# Substitutions in a minibinder against a Bacillus cereus lysozyme family protein

The target was a lysozyme family protein from Bacillus cereus, possibly one domain of it.

Target sequence: MWGGGEKPQTPMGVGSATVSPEVMKWEPLVRKHAQTFGMEAYIPLALALIQQESNGTLRDVMQAAEGAFNTKYPKVQNGIPDPDYSIWCGIQELKHSLELAGVTGPTDIERIKLSLQSYNCATRS

Starting binder sequence: MARKKLTKKEVKELEKALRIRIKEGEKHEKEVEKLEKSPSPKAAKRVSKAREKLFNAGEKLNSLYEKYGATDEEIREVYRRVKQ

In silico complex, binder last:
């Protein structure tokens, strides 16, 4: 153990395991938009969410077409053909879900679980 | 039984709600661009305020899609008509 020294030792990430290589290819875009919205601490969570939402293999990477932030494309399932825009929408959707759940930091696992339910409601149809 | 298509009145109402949502989305995106260029608590507050207006417009549009039972194809067509 290096508790906090090795990596997220607390099981704070959804899925708790490493994400696939397909998902990791999106990390630079996730980081870019996370920086815009002050979400750097949640990059691992966002990658885990991408794994769950699209396996990293769909163009609507975060499945954000039906969410609140997509105004450029029709609000239909899997409807964003631009991965960069999908992540731009999805990071904001995730941020909003964390705010609604009252999450104060990346180790607030119980409130993070609530935020993921909120994300699913906001982006599914 | 064939599904009932959207009426002319329903399409017009959806188009209006979509135009409002698109306008609020453009305002919100512009505030995000300002935040990116000049980060500050004031810029973040403007983004948050624009986001609330976008949410309200989106809730209205979603409620109309649900009320009228718009299909994915009808949603795409409404979007196409408003954008071009």
């Amino acid at each position: 153990m290096w508790g906090g020294g090795e990596k997220p030792q607390t099981p704070m990430g959804v899925g708790s395991a490493t994400v696939s290589p397909e998902v990791m290819k999106w990390e630079p875009l996730v980081r870019k938009h996370a920086q815009t919205f002050g979400m750097e601490a949640y990059i691992p969570l966002a990658l885990a969410l991408i794994q769950q939402e699209s396996n990293g293999t769909l163009r609507d990477v975060m499945q954000a077409a039906e969410g609140a932030f997509n105004t450029k494309y029709p609000k239909v399932q899997n409807g964003i053909p631009d991965p960069d825009y999908s992540i731009w929408c999805g990071i904001q959707e995730l941020k909003h879900s964390l705010e609604l759940a009252g999450v104060t930091g990346p180790t607030d696992i119980e409130r993070i679980k609530l935020s993921l339910q909120s994300y699913n409601c906001a982006t599914r149809s | 039984m064939a599904r009932k298509k959207l009426t002319k009145k329903e399409v017009k109402e959806l188009e209006k709600a979509l135009r409002i949502r698109i306008k609020e989305g453009e305002k919100h995106e512009k505030e995000v661009e300002k935040l990116e260029k000049s980060p500050s608590p004031k810029a973040a507050k403007r983004v948050s305020k624009a986001r609330e207006k976008l949410f309200n417009a989106g809730e209205k549009l979603n409620s109309l899609y649900e009320k009228y039972g718009a299909t994915d194809e009808e949603i795409r067509e409404v979007y196409r008509r408003v954008k071009q």

All structures and binding outcomes here were computed predictions rather than measurements.

## The binder's three helices

The first variant put alanine in place of Gly25, glutamate in place of Leu35 and leucine in place of Tyr79. Gly25 and Leu35 had grazed target Thr71 and Thr36, respectively, while Tyr79 lay against the target's Thr71–Pro74 loop, hydrogen-bonding to its backbone. The variant scored far below the parent sequence. No reliable complex emerged, perhaps partly because leucine lacked a flat ring to lay against the loop.

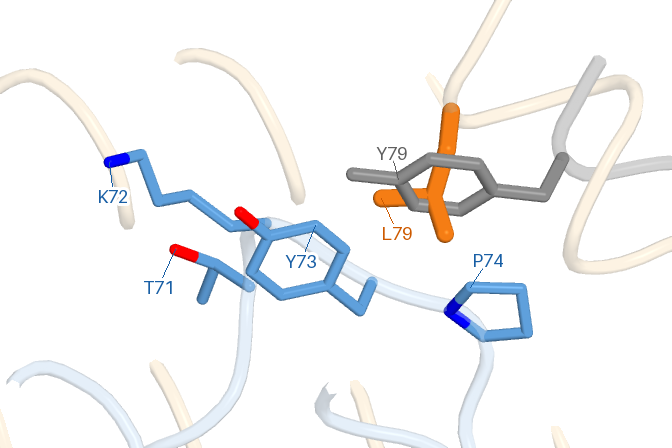
Leucine in place of Tyr79 near target Thr71–Pro74, with the old side chain gray, the new orange and the target's residues blue. Each close-up shows one of several predicted models, with close polar atoms joined by dashes; the description keeps to bonds found in a majority of the models.

Next came phenylalanine in place of Val32, which had packed against target Phe37 and Trp88, and arginine in place of Ala44, which had no steady partner. The pair was predicted to be severely damaging. The binder could not be placed with confidence, leaving the cause unclear.

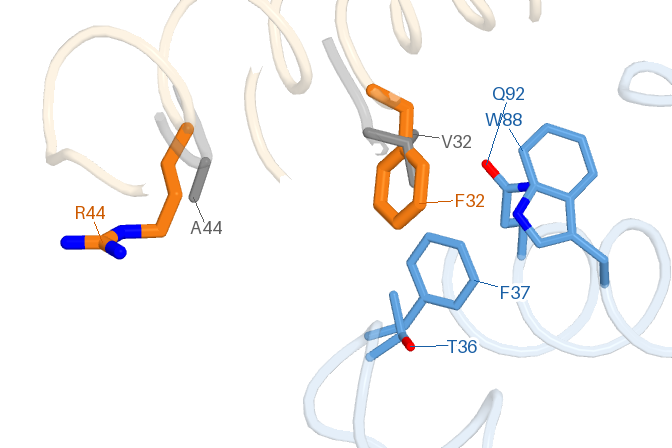
Phenylalanine in place of Val32 and arginine in place of Ala44, with target Phe37 and Trp88.

Aspartate in place of Glu36, tyrosine in place of Leu54 and methionine in place of Arg76 altered side chains touching target Thr36, Phe69 and Pro74, respectively. Predicted binding weakened sharply, with no dependable pose. Shorter aspartate may have missed Glu36's hydrogen bond, or tyrosine may have crowded target Phe69.

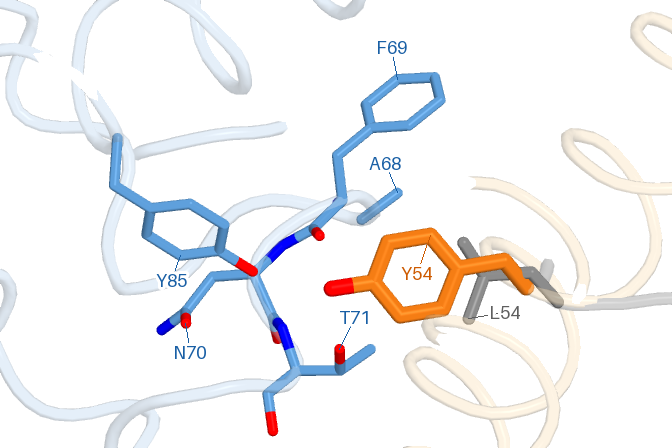
Tyrosine in place of Leu54 near target Phe69, overlaid on the parent's pose.

Another variant combined valine in place of Ile22, which had brushed target Thr71, tyrosine in place of Glu29 and methionine in place of the loop-binding Tyr79. Glu29 had formed a salt bridge with target Lys72 and touched target Trp88. This scored far below the parent and docked unconvincingly. Losing either the charge pair or the ring at 79 could have contributed.

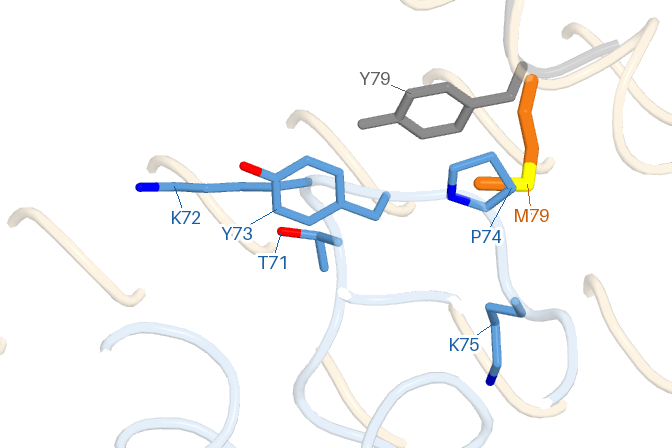
Methionine in place of Tyr79 near target Lys72–Pro74, overlaid on the parent's pose.

Glutamate in place of Arg51 came with phenylalanine in place of Asp72 and glutamate in place of Arg76. Arg51 had rested on target Phe69 and paired with target Glu99, while the others touched target Val76 and Pro74, respectively. The set was predicted to be highly damaging. No trustworthy structure resulted, although an acid facing target Glu99 would plausibly have been repelled.

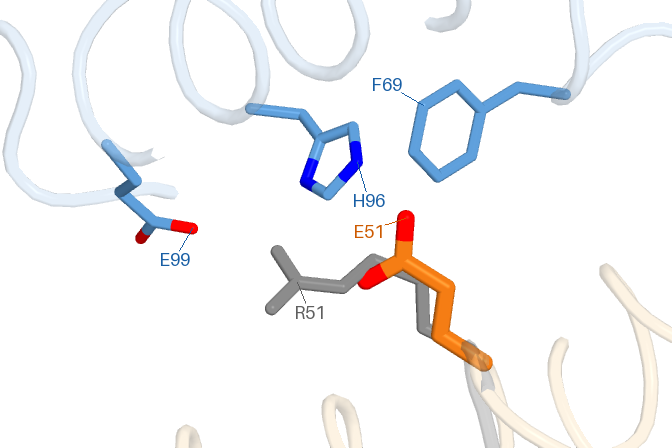
Glutamate in place of Arg51 near target Phe69 and Glu99, overlaid on the parent's pose.

Tyrosine in place of Phe55, which had packed against target Ala68, Phe69 and His96, was joined by glutamine in place of Glu29 and lysine in place of Arg76, the partners of target Lys72 and Pro74. The variant scored far below the parent, without a settled pose. Neutralizing Glu29's salt bridge was one possible cause.

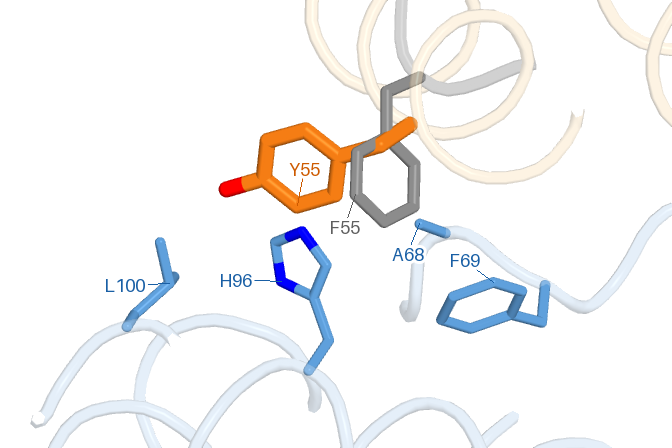
Tyrosine in place of Phe55 beside target Ala68, Phe69 and His96.

Tyrosine in place of Arg21 accompanied alanine in place of both Gly25 and Glu36, neighbors of target Thr71 and Thr36. Arg21 had hydrogen-bonded to the target backbone at Ala68 and Asn70. These substitutions were predicted to weaken binding greatly, and without a credible complex none could be singled out.

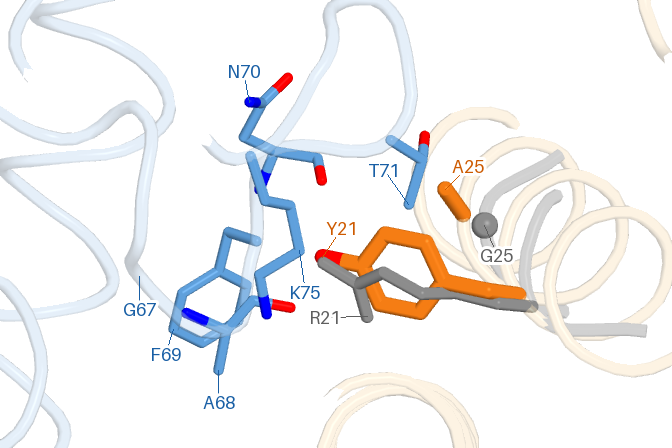
Tyrosine in place of Arg21 and alanine in place of Gly25 near target Ala68–Thr71, overlaid on the parent's pose.

Tyrosine in place of Phe55, beside target Phe69 and His96, returned with isoleucine in place of Val11, which made no steady contact. The pair scored far below the parent, and its placement was uncertain. The contacts did not explain so large an effect.

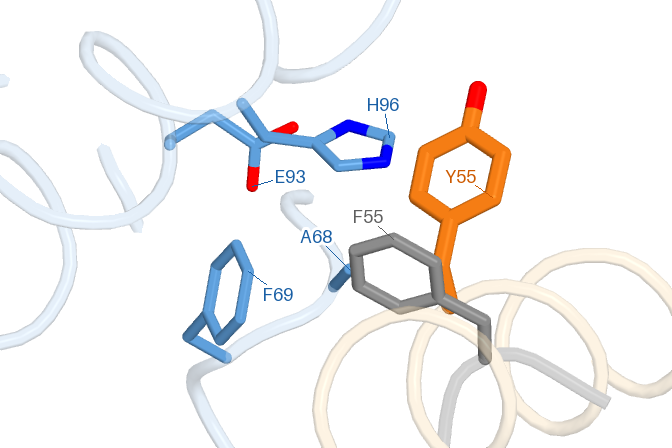
Tyrosine in place of Phe55 near target Phe69, Glu93 and His96.

Alanine in place of Arg21 was then paired with phenylalanine in place of Val32, the partner of target Phe37 and Trp88. Besides making backbone hydrogen bonds, Arg21 had held its positive charge near target Lys75. This variant was predicted to be advantageous and became the parent sequence.

Ala21 only brushed target Thr71, and Phe32 leaned on target Thr36. Binder Arg51 and Glu59 gained packing against target Phe37 and Ala68, although hydrogen bonds to target Gln92 and Thr36 disappeared. Since Phe32 had also appeared in a damaging pair, relief of charge repulsion at 21 seemed the likelier explanation, though it was never isolated.

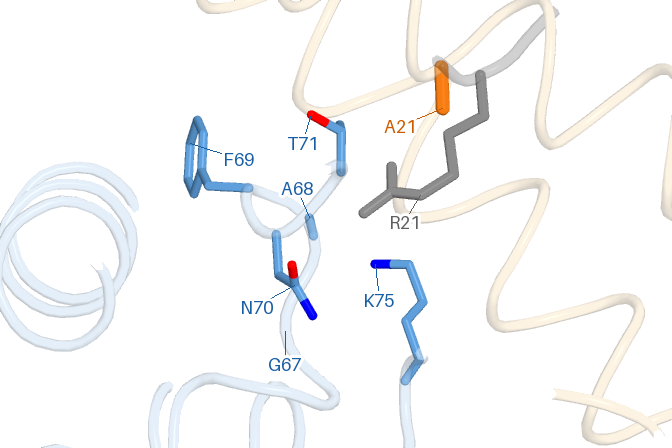
Alanine in place of Arg21 near target Asn70, Thr71 and Lys75.

## The target's Ala68–Val76 loop

Histidine in place of Tyr79, which had lain along target Lys72–Pro74, arrived with arginine in place of the noncontacting Ala44 and tyrosine in place of Phe55, still beside target Ala68, Phe69 and His96. The variant scored above the parent, and all three substitutions were carried forward.

His79 kept the loop packing without the backbone hydrogen bond, Tyr55 kept the same neighbors, and Arg44 found no steady partner. A ring at 79 therefore seemed more important than a hydroxyl. Tyr55 and Arg44 had both featured in damaging variants, so their effects probably depended on the surrounding sequence.

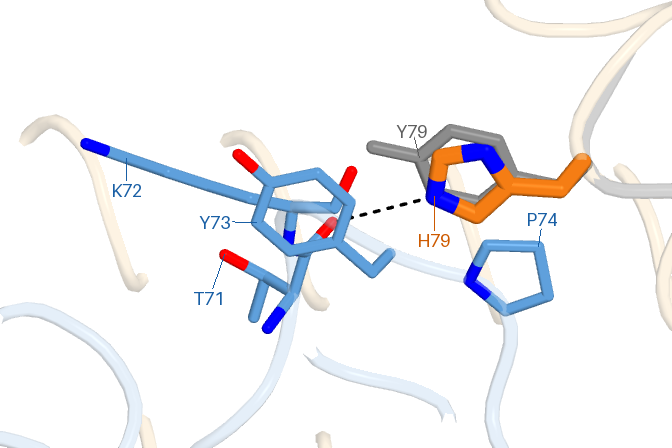
Histidine in place of Tyr79 against target Lys72, Tyr73 and Pro74.

Leucine in place of Ala21, isoleucine in place of Leu54 and lysine in place of Arg76 followed. Ala21 had grazed target Thr71, Leu54 had touched target Phe69, and Arg76 had covered target Pro74 and Val76. Binding was predicted to weaken. The binder relocated, with Leu21 against target Pro21 and Lys25, and Ile54 against target Met24. Isoleucine's branch near the backbone may have fitted the original site less well.

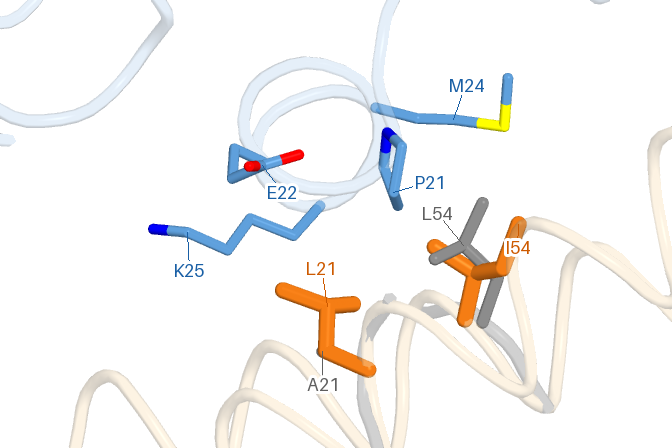
Isoleucine in place of Leu54 and leucine in place of Ala21 near target Pro21, Met24 and Lys25, with the parent overlaid on the new pose.

The next variant had leucine in place of Glu59, which touched target Ala68 near the like-charged target Glu93, and isoleucine in place of His79, which spanned target Lys72–Pro74. It scored far below the parent. Leu59 scarcely reached target Ala68, and Ile79 retained only target Pro74. The lost packing apparently outweighed a new hydrogen bond from binder Lys83 to the backbone of target Lys72.

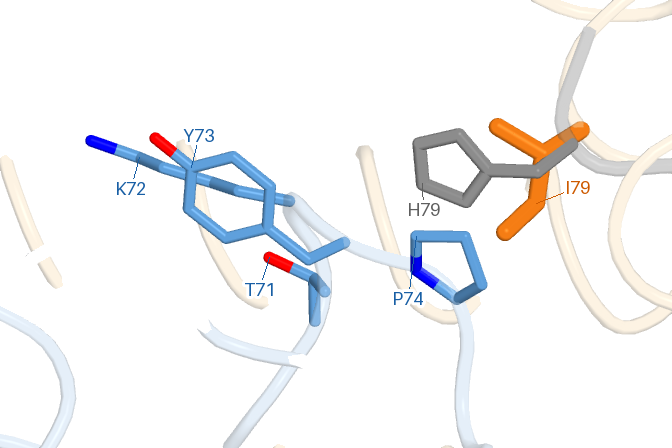
Isoleucine in place of His79 beside target Lys72–Pro74.

Tryptophan in place of Ile75, which had nestled against target Pro74, Lys75 and Val76, came with isoleucine in place of the noncontacting Leu18 and serine in place of Ala21, near target Thr71. Together they were predicted to be very damaging. Trp75 touched only target Val76, while binder Glu59 and Tyr65 lost their packing, suggesting that the bulky ring disturbed the fit along the loop.

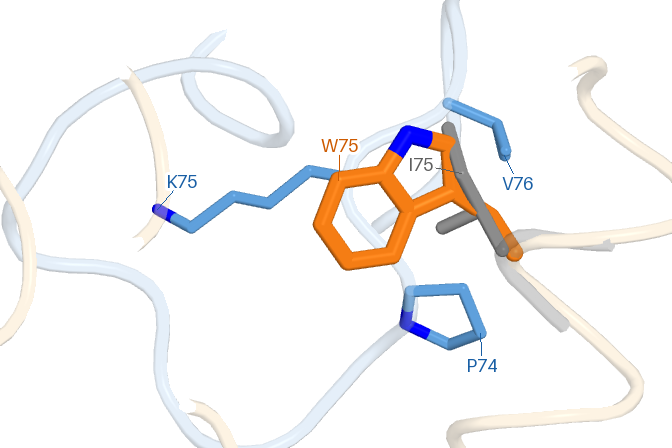
Tryptophan in place of Ile75 beside target Pro74, Lys75 and Val76.

Proline in place of Ala21, near target Thr71, was combined with lysine in place of Glu29, the salt-bridge partner of target Lys72, and glutamine in place of the noncontacting Glu52. This scored below the parent. Lys29 found no steady partner, Pro21 and Gln52 made only glancing contacts, and binder Asn62 lost its hydrogen bond to target Lys75. The charge reversal probably contributed, and proline may have strained the first helix.

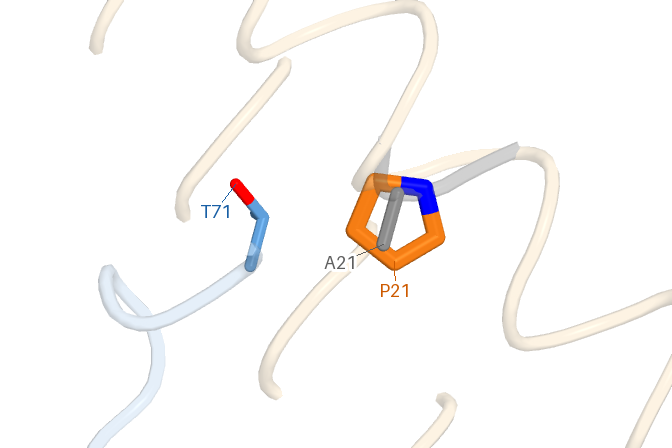
Proline in place of Ala21 beside target Thr71.

## The target's helical face, around Trp88 and Glu99

Glutamate in place of Arg51, tryptophan in place of Tyr55 and methionine in place of Glu59 changed a stripe of the second helix that had covered target Ala68, Phe69, Gln92 and His96. Predicted binding was much weaker. The binder adopted another pose, with Glu51 and Trp55 hydrogen-bonding to target Asn78 and Met59 touching target Pro81. Reversed charge and added bulk may have disfavored the original site.

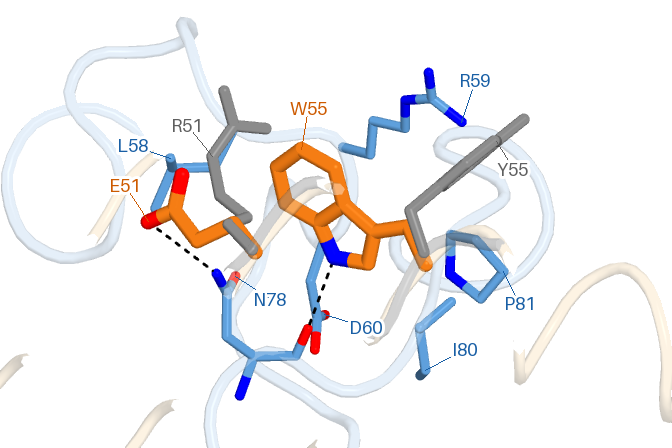
Tryptophan in place of Tyr55 and glutamate in place of Arg51 near target Asn78 and Pro81, with the parent overlaid on the new pose.

Alanine in place of Glu29, lysine in place of Arg51 and isoleucine in place of Lys83 came next. Glu29 had paired with target Lys72, Arg51 had lain against target Phe69 and Gln92, and Lys83 had skimmed the loop. The variant scored far below the parent, with no reliable pose. Alanine could not preserve the salt bridge, and lysine may have packed less well than arginine's flat guanidinium group.

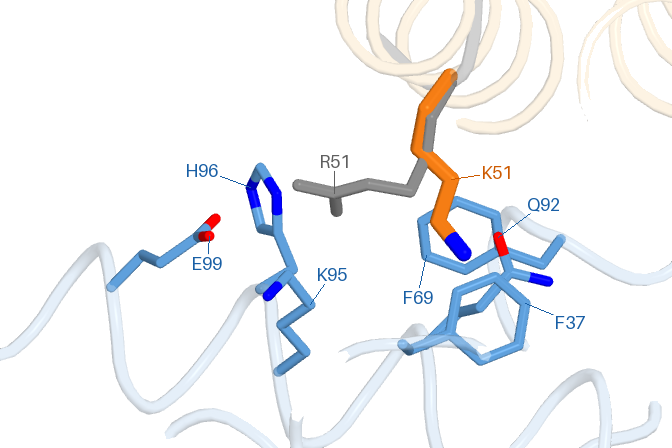
Lysine in place of Arg51 near target Phe69, Gln92 and Glu99, overlaid on the parent's pose.

Alanine in place of His28, threonine in place of Phe32 and lysine in place of Asp72 changed residues touching target Trp88, Thr36 and Val76, respectively. The combination was predicted to strengthen binding and was kept.

Thr32 packed against target Thr36, Phe37 and Trp88 and hydrogen-bonded to that tryptophan. Binder Ala28 and Lys72 kept their predecessors' partners, while Ile22, Glu29 and Leu35 gained packing. Smaller side chains at 28 and 32 plausibly let the first helix settle closer, although no substitution was tested alone.

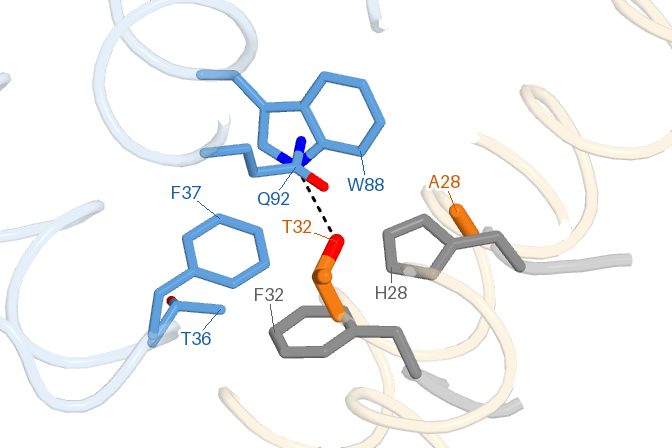
Threonine in place of Phe32 and alanine in place of His28 beside target Thr36, Phe37 and Trp88.

## The whole interface

That last variant was the best overall and scored far above the starting design. It carried Ala21, Ala28, Thr32, Arg44, Tyr55, Lys72 and His79.

Final binder sequence: MARKKLTKKEVKELEKALRIAIKEGEKAEKETEKLEKSPSPKARKRVSKAREKLYNAGEKLNSLYEKYGATKEEIREVHRRVKQ

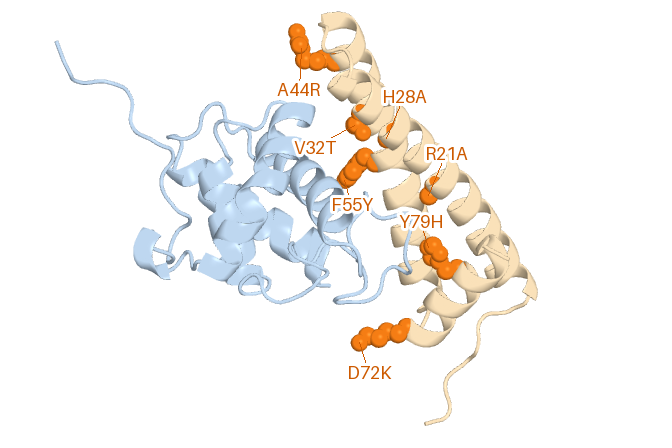
The final complex, with the target pale blue, the binder pale orange and the substituted side chains as orange spheres.

On the binder's first helix, the predictions favored small residues at 21 and 28, threonine at 32 against target Phe37 and Trp88, and glutamate at 29 opposite target Lys72. On the second, they favored Arg51 reaching target Glu99, Leu54 against target Phe69 and Trp88, and a single aromatic ring at 55 beside target His96. Along the target's loop, they favored hydrogen-bonding Asn62, compact Ile75, the long side chain of Arg76 and a ring at 79.

Because substitutions always came in groups, the cautions remained inferences. The predictions argued against removing the negative charge at 29, placing an acid at 51, introducing tryptophan at 55 or 75, or exchanging the ring at 79 for a nonaromatic side chain.